The target is a SulA-like leucine-rich domain-containing protein from Teredinibacter, possibly a single domain of a longer chain. Its binding site spans strands, helices and the loops beside them, mixing hydrophobic and polar side chains.

Target sequence: MANPVAKNAHPVSPATQPQPPEKKSSGLTEIVLPVSGSDFIGNFEMVLPMLAHLSHQTQNRWLTWITTTEISKADLSTYGFQLQNVQVVRVNQKDVSWVLWEALSNGTSSTVVANVEHLSKLDFDNFDSACRQGNCRGLIFRSRH

The starting design is a 94-residue minibinder: MDILKELLEKAGVSYEDALNYLEEPDSEEIKEVKKKFLNKNGKIVFIPLLNLFEPIFPDLSDEEQFKKAKEIREEYDSEELVYLFAYLIKKIIK

The two are predicted to dock like this:
């Protein structure tokens, strides 16, 4: 008898209680970069190999990078990114929050990356909830200062 | 206004050729595009449309991009758009 996916073999009625999303790699993580530089790639160089690795593990979803500055996909290719899984979304600062929320919550990204220098506790909790909605890993980078 | 026709013309592709491109509708290529472009309700998500619009319409404001994305989503069947976007990705957009 082969039941490799029988963890939920008998579905629980969804009408009685919403099941929490599976707690795999979903959730918001804030990462502090040690230096604020003038070059975007230079500022992120410490984490680019990790992001490139994540771009290969998207399970046919996106690694979405929300940015207010220009990021060239050609530049990313030198760090080993799987470019066909990467989308760079350039927006004005005023739109970062709602674009970030949409990307985290809509289910089409496995990983969402953004630079947000000032993230309140309320904003953190809201984006963390969006990550659970979209079953998504959110990575928020900010500089120290 | 026919925003999809405008998008295809700017990308340099024929709408009729895009529709005739359709390989087997349940191919793995199409299933992968569906995972990236459709939410759980089967509707086209806005973020990939914004990504398509920026290189094609570089002078659009954010508001104009969302307006065009909303028009496409409301005027066209989301399943049909998946096939058109698969064609665009394969031919023009990487």
């Amino acid at each position: 008898m082969a039941n490799p996916v029988a963890k939920n073999a008998h579905p629980v009625s969804p009408a009685t209680q919403p099941q929490p999303p599976e707690k795999k790699s979903s959730g918001l993580t804030e990462i502090v970069l040690p230096v604020s530089g003038s070059d975007f790639i230079g500022n992120f160089e410490m984490v680019l190999p990790m992001l490139a690795h994540l771009s290969h593990q998207t399970q046919n979803r996106w690694l979405t990078w929300i940015t207010t500055t220009e990021i060239s996909k050609a530049d990313l290719s030198t760090y080993g990114f799987q470019l066909q899984n990467v989308q760079v979304v350039r927006v004005n600062q005023k739109d970062v929050s709602w674009v970030l929320w949409e990307a985290l919550s809509n289910g089409t990204s496995s990983t969402v990356v953004a630079n947000v220098e000032h993230l309140s506790k309320l904003d953190f909790d809201n984006f963390d909830s969006a990550c659970r909605q979209g079953n998504c890993r959110g990575l928020i980078f900010r500089s120290r200062h | 206004m026919d925003i999809l026709k405008e998008l295809l013309e700017k990308a340099g592709v024929s709408y009729e050729d895009a529709l005739n491109y359709l390989e087997e509708p349940d191919s793995e290529e199409i299933k992968e595009v569906k995972k990236k472009f459709l939410n759980k309700n089967g509707k086209i998500v806005f973020i990939p449309l914004l990504n398509l619009f920026e290189p094609i319409f570089p002078d659009l404001s954010d508001e104009e991009q969302f307006k065009k994305a909303k028009e496409i989503r409301e005027e066209y069947d989301s399943e049909e758009l998946v096939y058109l976007f698969a064609y665009l990705i394969k031919k023009i957009i990487k």

Every structure and outcome here comes from computation, and nothing has been measured. Each candidate mutates the binder and is compared with the parent, the best design so far. Residues belong to the binder unless marked as the target's.

## Candidate 1

Q: What does K36D+F46H+E54W do? K36, in helix 3, rests on target N60, R61 and W62 and hydrogen-bonds to target N85 and the backbones of W62 and Q84. In helix 4, F46 grazes target E102 and E54 grazes target R90.

A: It ranks far lower, with no reliable binding pose. A short acid is unlikely to reproduce lysine's reach and hydrogen bonds, though any of the mutations could contribute.

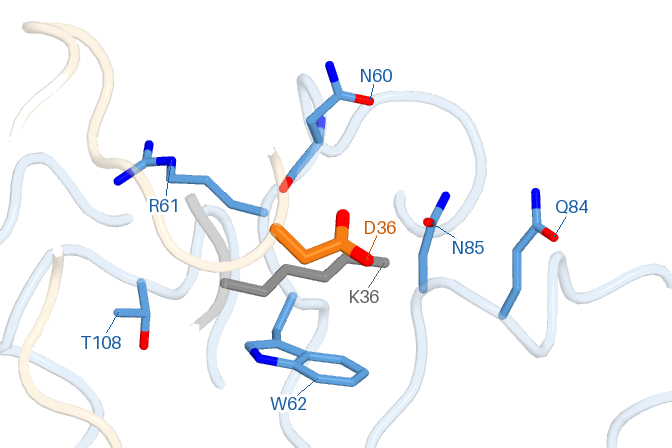
K36D overlaid on the parent's pose near target W62, Q84 and N85, with the old side chain gray, the new one orange and target residues blue. Dashes in these pictures mark polar contacts in a single prediction; the text follows the consensus of the predictions, so the two can differ.

## Candidate 2

Q: What about K35N, replacing a helix 3 lysine that hydrogen-bonds to the backbone of target Q59?

A: The mutation is predicted to be harmless, and the parent stays. N35 leans on target N60 instead, while F37 leaves target W62. The lysine's hydrogen bond appears dispensable.

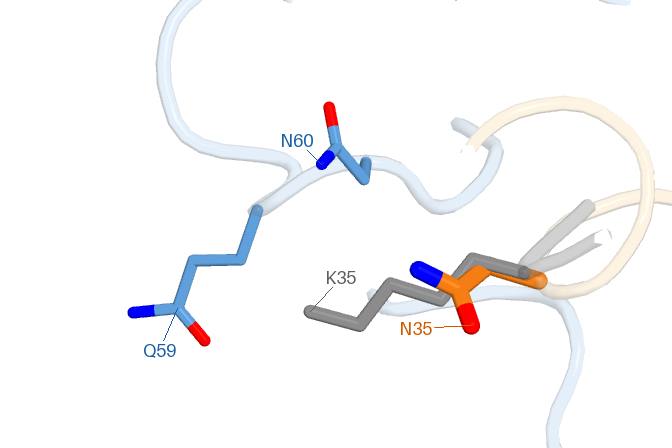
K35N beside target Q59 and N60.

## Candidate 3

Q: How does I47V+L52I+S61D fare? I47, in helix 4, sits against target E102 and A103. Neither L52 in that helix nor S61 in a loop has a lasting contact.

A: It ranks level with the parent and is not kept. V47 meets target V89, F46 gains a backbone hydrogen bond to target E102, and E63 forms a salt bridge with target K94, all without net benefit.

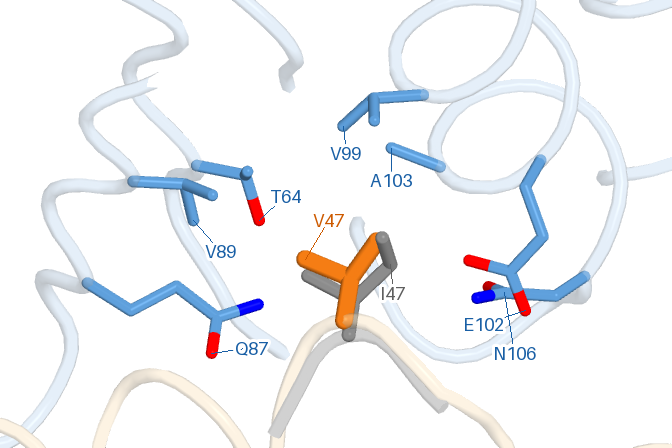
I47V among target V89, E102 and A103.

## Candidate 4

Q: And I47V+E54Q+F66I? I47 touches target E102 and A103, E54 brushes target R90, and F66, in helix 5, lies on target W98.

A: This ranks higher and becomes the parent. V47 keeps both partners and adds a backbone hydrogen bond to target E102. Q54 hydrogen-bonds to the backbone of target R90, and I66 covers target D95 and W98. The F46 and E63 bonds reappear, L50 reaches target V89, and E32 leaves target N60. Smaller hydrophobes may let the helices settle closer, but no mutation can be credited alone.

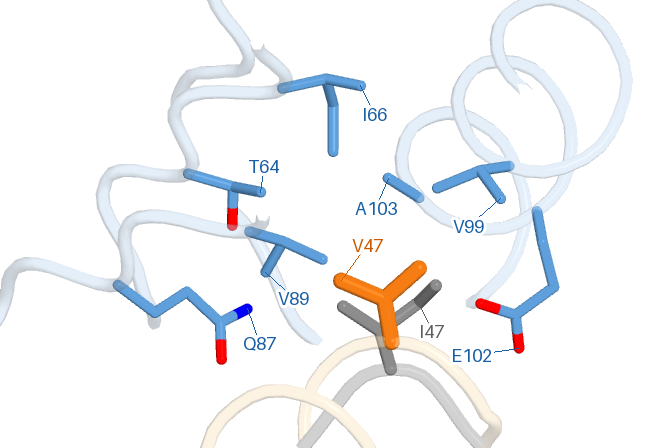
I47V with target V99, E102 and A103.

## Candidate 5

Q: What happens with D62V, where a helix 5 aspartate presses against target V91?

A: It is expected to help, and is carried forward. V62 touches the same residue, so the likely gain is chemical: a hydrophobe suits the target's valine better than a charge that prefers water.

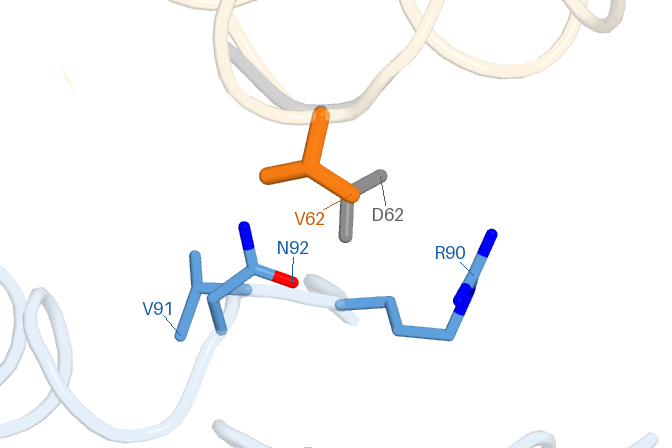
D62V beside target R90, V91 and N92.

## Candidate 6

Q: How does K35N+V47I+D77K compare? K35 bonds to the backbone of target Q59, V47 engages target E102 and A103, and loop residue D77 makes no consistent contact.

A: It ranks much worse. N35 rests on target N60. I47 adds target V89 and V99 but loses its backbone hydrogen bond to target E102, and P48 leaves target Q87. Crowding at 47 is plausible, though the charge reversal at 77 could also matter.

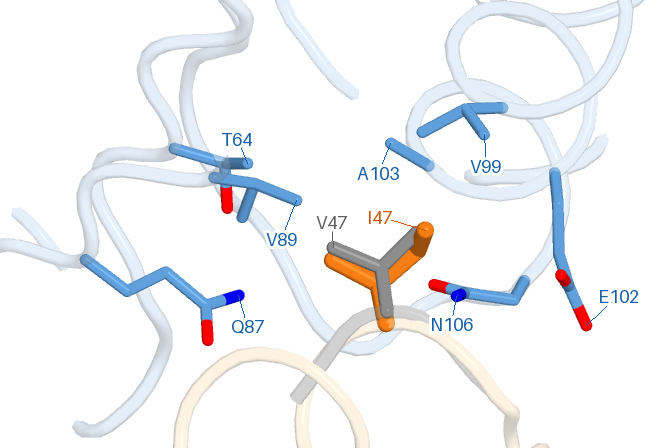
V47I among target V89, V99, E102 and A103.

## Candidate 7

Q: What comes of R73K+I93N, in helices 5 and 6, where neither residue regularly touches the target?

A: The pair is predicted to be helpful and joins the parent. The new residues also stay clear of the target, so contacts do not explain the gain.

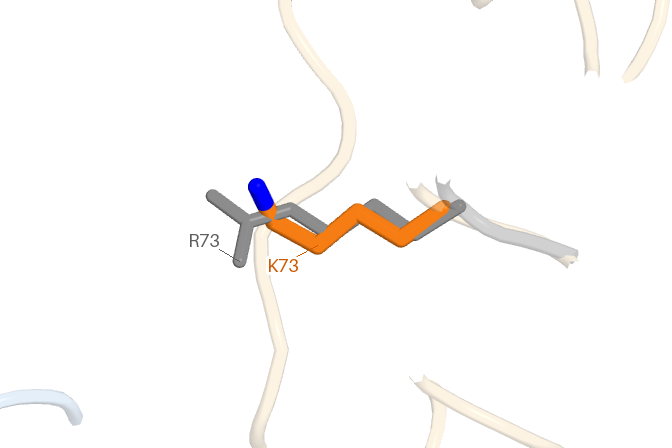
R73K, with no target residue close enough to show.

## Candidate 8

Q: What does V45L do to a loop residue nestled against target N106 and T108?

A: The candidate ranks lower. L45 additionally reaches target E102, and F46 and V47 shift their packing, but K36 loses its hydrogen bonds to target Q84 and N85. The longer side chain may nudge the binder out of position.

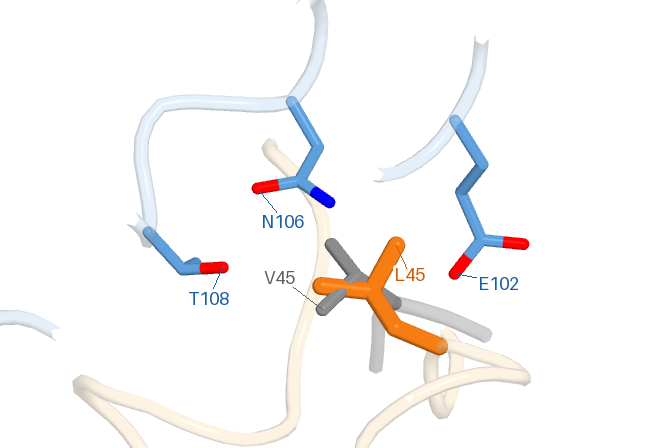
V45L against target E102, N106 and T108.

## Candidate 9

Q: What about K36H+P48I+V62P? K36 holds its network around target W62, P48 in helix 4 touches target W62 and Q87, and V62 lies along target R90, V91 and N92.

A: The set is expected to hurt badly, and no dependable pose emerges. Histidine lacks lysine's reach and proline could disturb helix 5, but the effects cannot be separated.

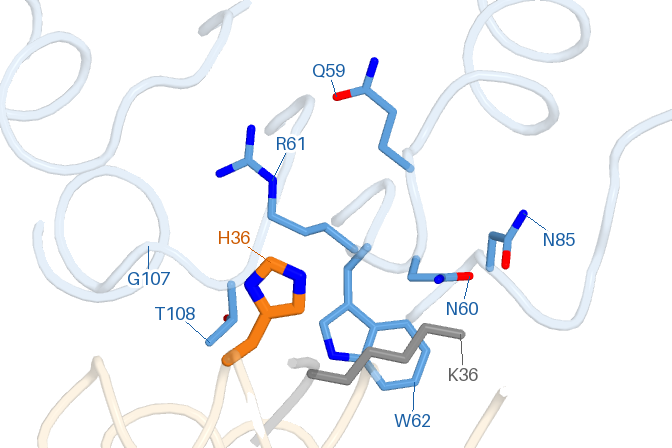
K36H overlaid on the parent's pose near target N60, W62 and N85.

## Candidate 10

Q: How does L4Y+K36M+F46V fare? L4, in helix 1, has no stable target contact. K36 both packs and hydrogen-bonds, while F46 touches target W98 and E102 and bonds to the latter through its backbone.

A: It ranks far worse. V46 keeps those contacts, and Y4 makes none. M36 preserves the packing and the backbone bond to target W62, but loses the bonds to target Q84 and N85. V45, P48 and N51 also shed contacts. Lysine's amino group probably matters, although it is not tested alone.

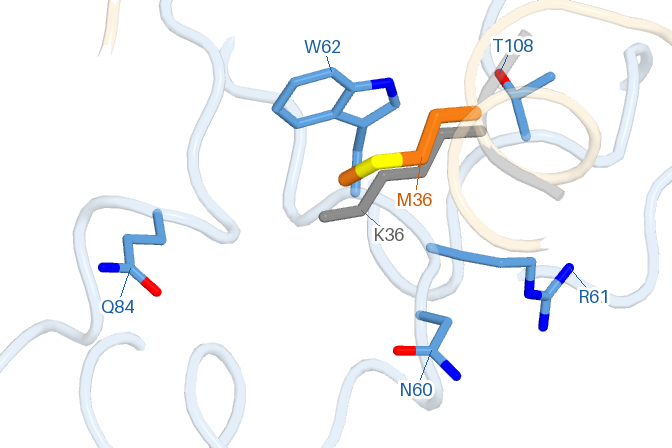
K36M near target W62 and Q84, with the old binder overlaid on the new pose.

## Candidate 11

Q: What follows from the loop mutations L38V+K40N? L38 skims target T108, and K40 has no lasting partner on the target.

A: They are predicted to be harmful. Contacts at both positions are unchanged and V47 gains target V89, leaving the drop unexplained.

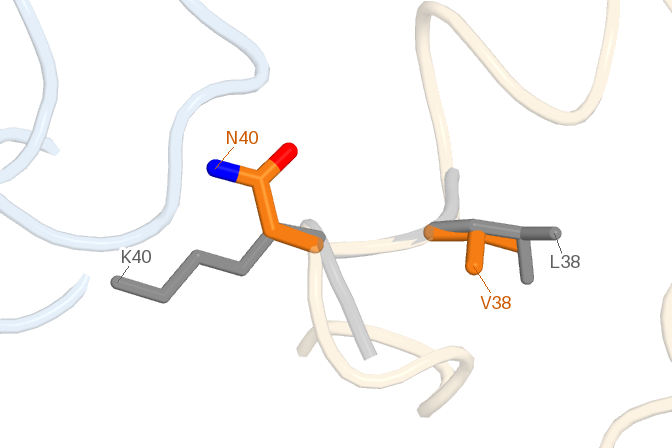
L38V and K40N, with no target residue close enough to show.

## Candidate 12

Q: And K40N+I89Y, when neither K40 nor I89, in helix 6, holds a steady contact?

A: This ranks lower. Y89 reaches target W62 and hydrogen-bonds to the backbone of target Q84. E32, N51 and I66 also gain contacts, while P48 leaves target Q87. Extra contacts need not mean a better fit.

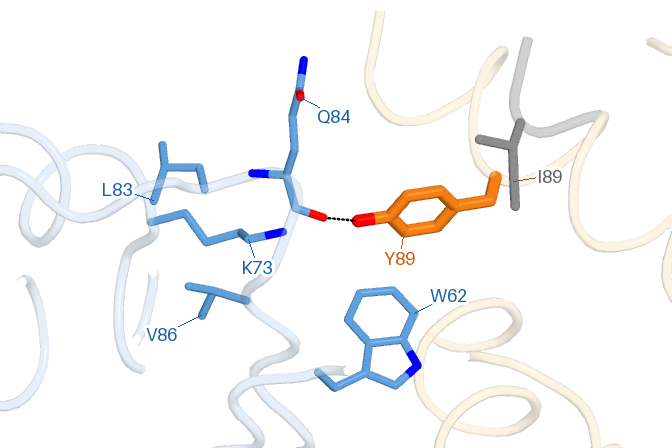
I89Y near target W62 and Q84.

## Candidate 13

Q: What does I89Y do alone, starting from an isoleucine that stays off the target?

A: It is expected to hurt. Y89 again meets target W62, and E32 touches target N60. The ring may intrude where K36, F37 and P48 already gather, or fit the binder's own fold less well.

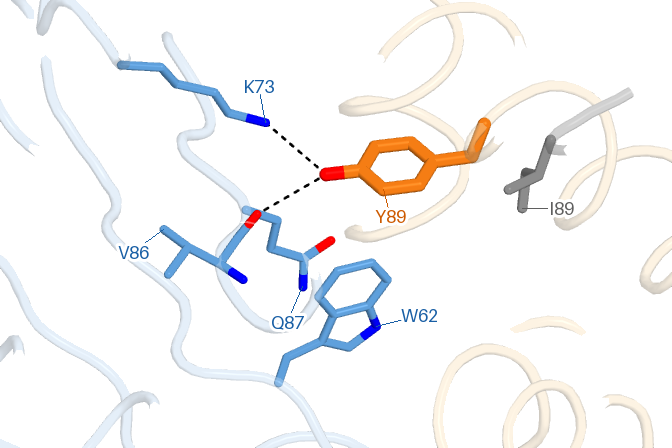
I89Y beside target W62 and Q87.

## Candidate 14

Q: What happens with N51D, in helix 4, where asparagine rests on target Q87 and V89?

A: The ranking is far worse. D51 retains only target Q87. Since the two side chains are nearly the same size, the likely cost is a negative charge partly shielded from water against this strand.

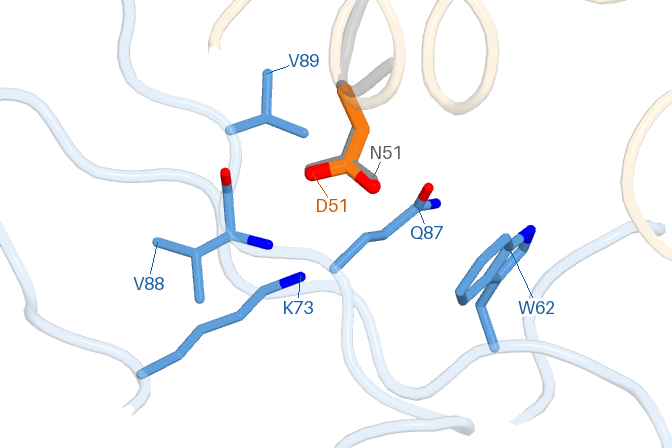
N51D beside target Q87 and V89.

## Candidate 15

Q: How does K35N+I89Y compare? In this parent K35 leans on target N60, and I89 has no regular contact.

A: The pair ranks worse. N35 keeps target N60 and Y89 lies on target W62. The tyrosine is the probable cause, as it is predicted to be harmful alone.

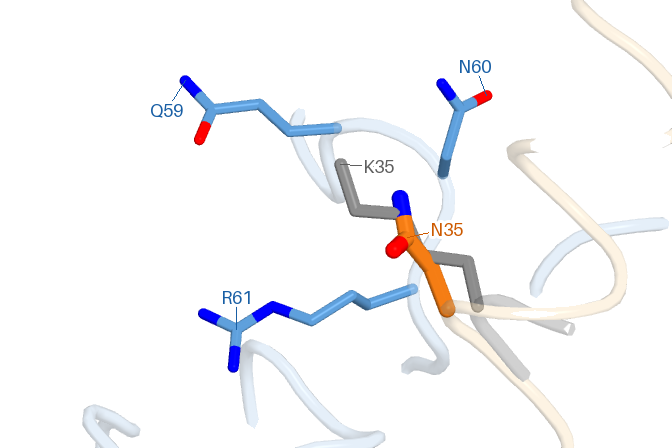
K35N near target Q59, N60 and R61.

## Candidate 16

Q: What about F37N+N51F? F37, in helix 3, sits on target W62, and N51 touches target Q87 and V89.

A: The candidate ranks lower. N37 only grazes target W62 and T108. F51 takes up target W62 and Q87, while P48 loses both and V47 stops packing against target E102. The new ring may displace the proline, though losing F37 could also contribute.

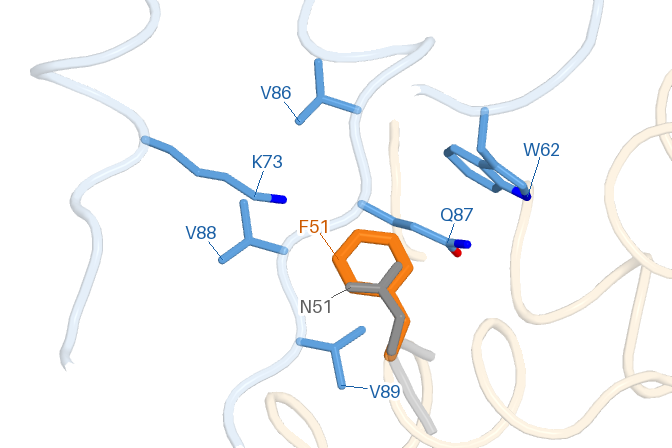
N51F among target W62, Q87 and V89.

## Candidate 17

Q: What does V45T do at the contact with target N106 and T108?

A: It is predicted to be harmless but is not adopted. T45 keeps both partners. N51 gains a hydrogen bond to target Q87 and leaves target V89, while P48 leaves target Q87. Threonine shares valine's branched shape, suggesting that size matters more here than polarity.

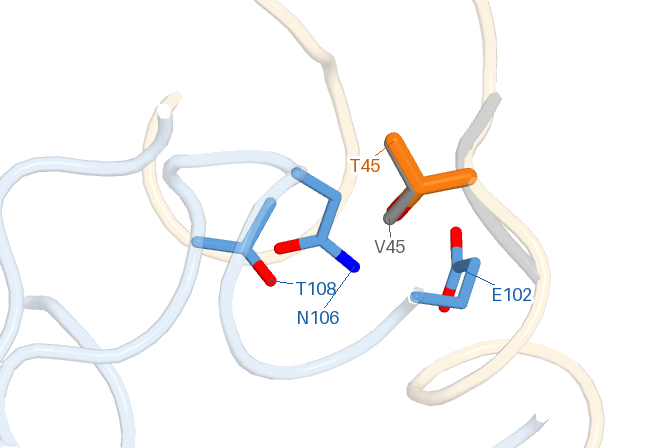
V45T against target N106 and T108.

## Candidate 18

Q: How does E32T+K40N+E63D fare? E32, in helix 3, skims target N60, K40 stays clear, and E63, in helix 5, brushes target N92 and K94.

A: The ranking is essentially unchanged, so the parent stays. T32 and N40 behave like the residues they replace. D63 forms a salt bridge with target K94 but approaches the negative target D95, and these effects may cancel.

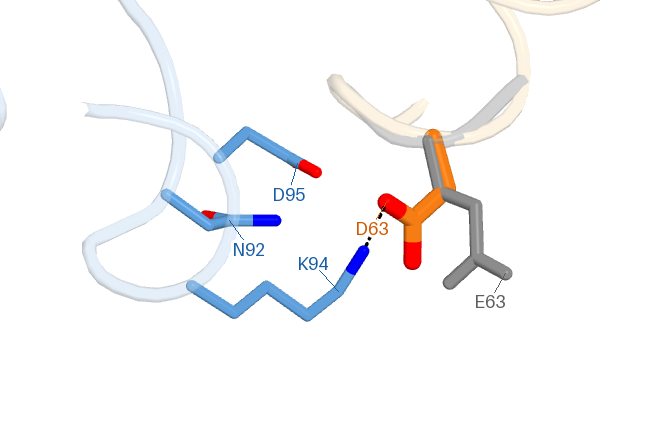
E63D near target N92, K94 and D95.

## What the target wants

The best design is candidate 7, carrying I47V+E54Q+D62V+F66I+R73K+I93N. It ranks far higher than the start, and its interface is predicted with confidence.

Final sequence: MDILKELLEKAGVSYEDALNYLEEPDSEEIKEVKKKFLNKNGKIVFVPLLNLFQPIFPDLSVEEQIKKAKEIKEEYDSEELVYLFAYLIKKINK

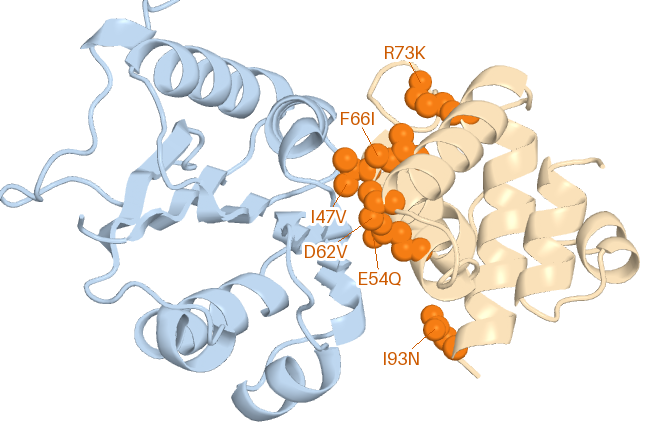
The final complex, with the target pale blue, the binder pale orange and side chains that differ from the start as orange spheres.

The predictions favor lysine at 36, lying across target N60, R61 and W62 and bonding to target Q84 and N85. Every candidate replacing it ranks far lower, though each carries other mutations. F37 and P48 complete the packing around target W62.

Position 45 suits a small branched residue, valine or threonine, and F46 and V47 offer backbone hydrogen bonds to target E102. Along the target's strand, the predictions favor neutral asparagine at 51 and a compact hydrophobe at 62 against target V91. Q54 beside target R90 and I66 on target W98 are supported only as a group with V47.

Position 35 tolerates asparagine. The changes to avoid, by these predictions, are an acid at 51, leucine at 45 and tyrosine at 89, even though the last two add contacts.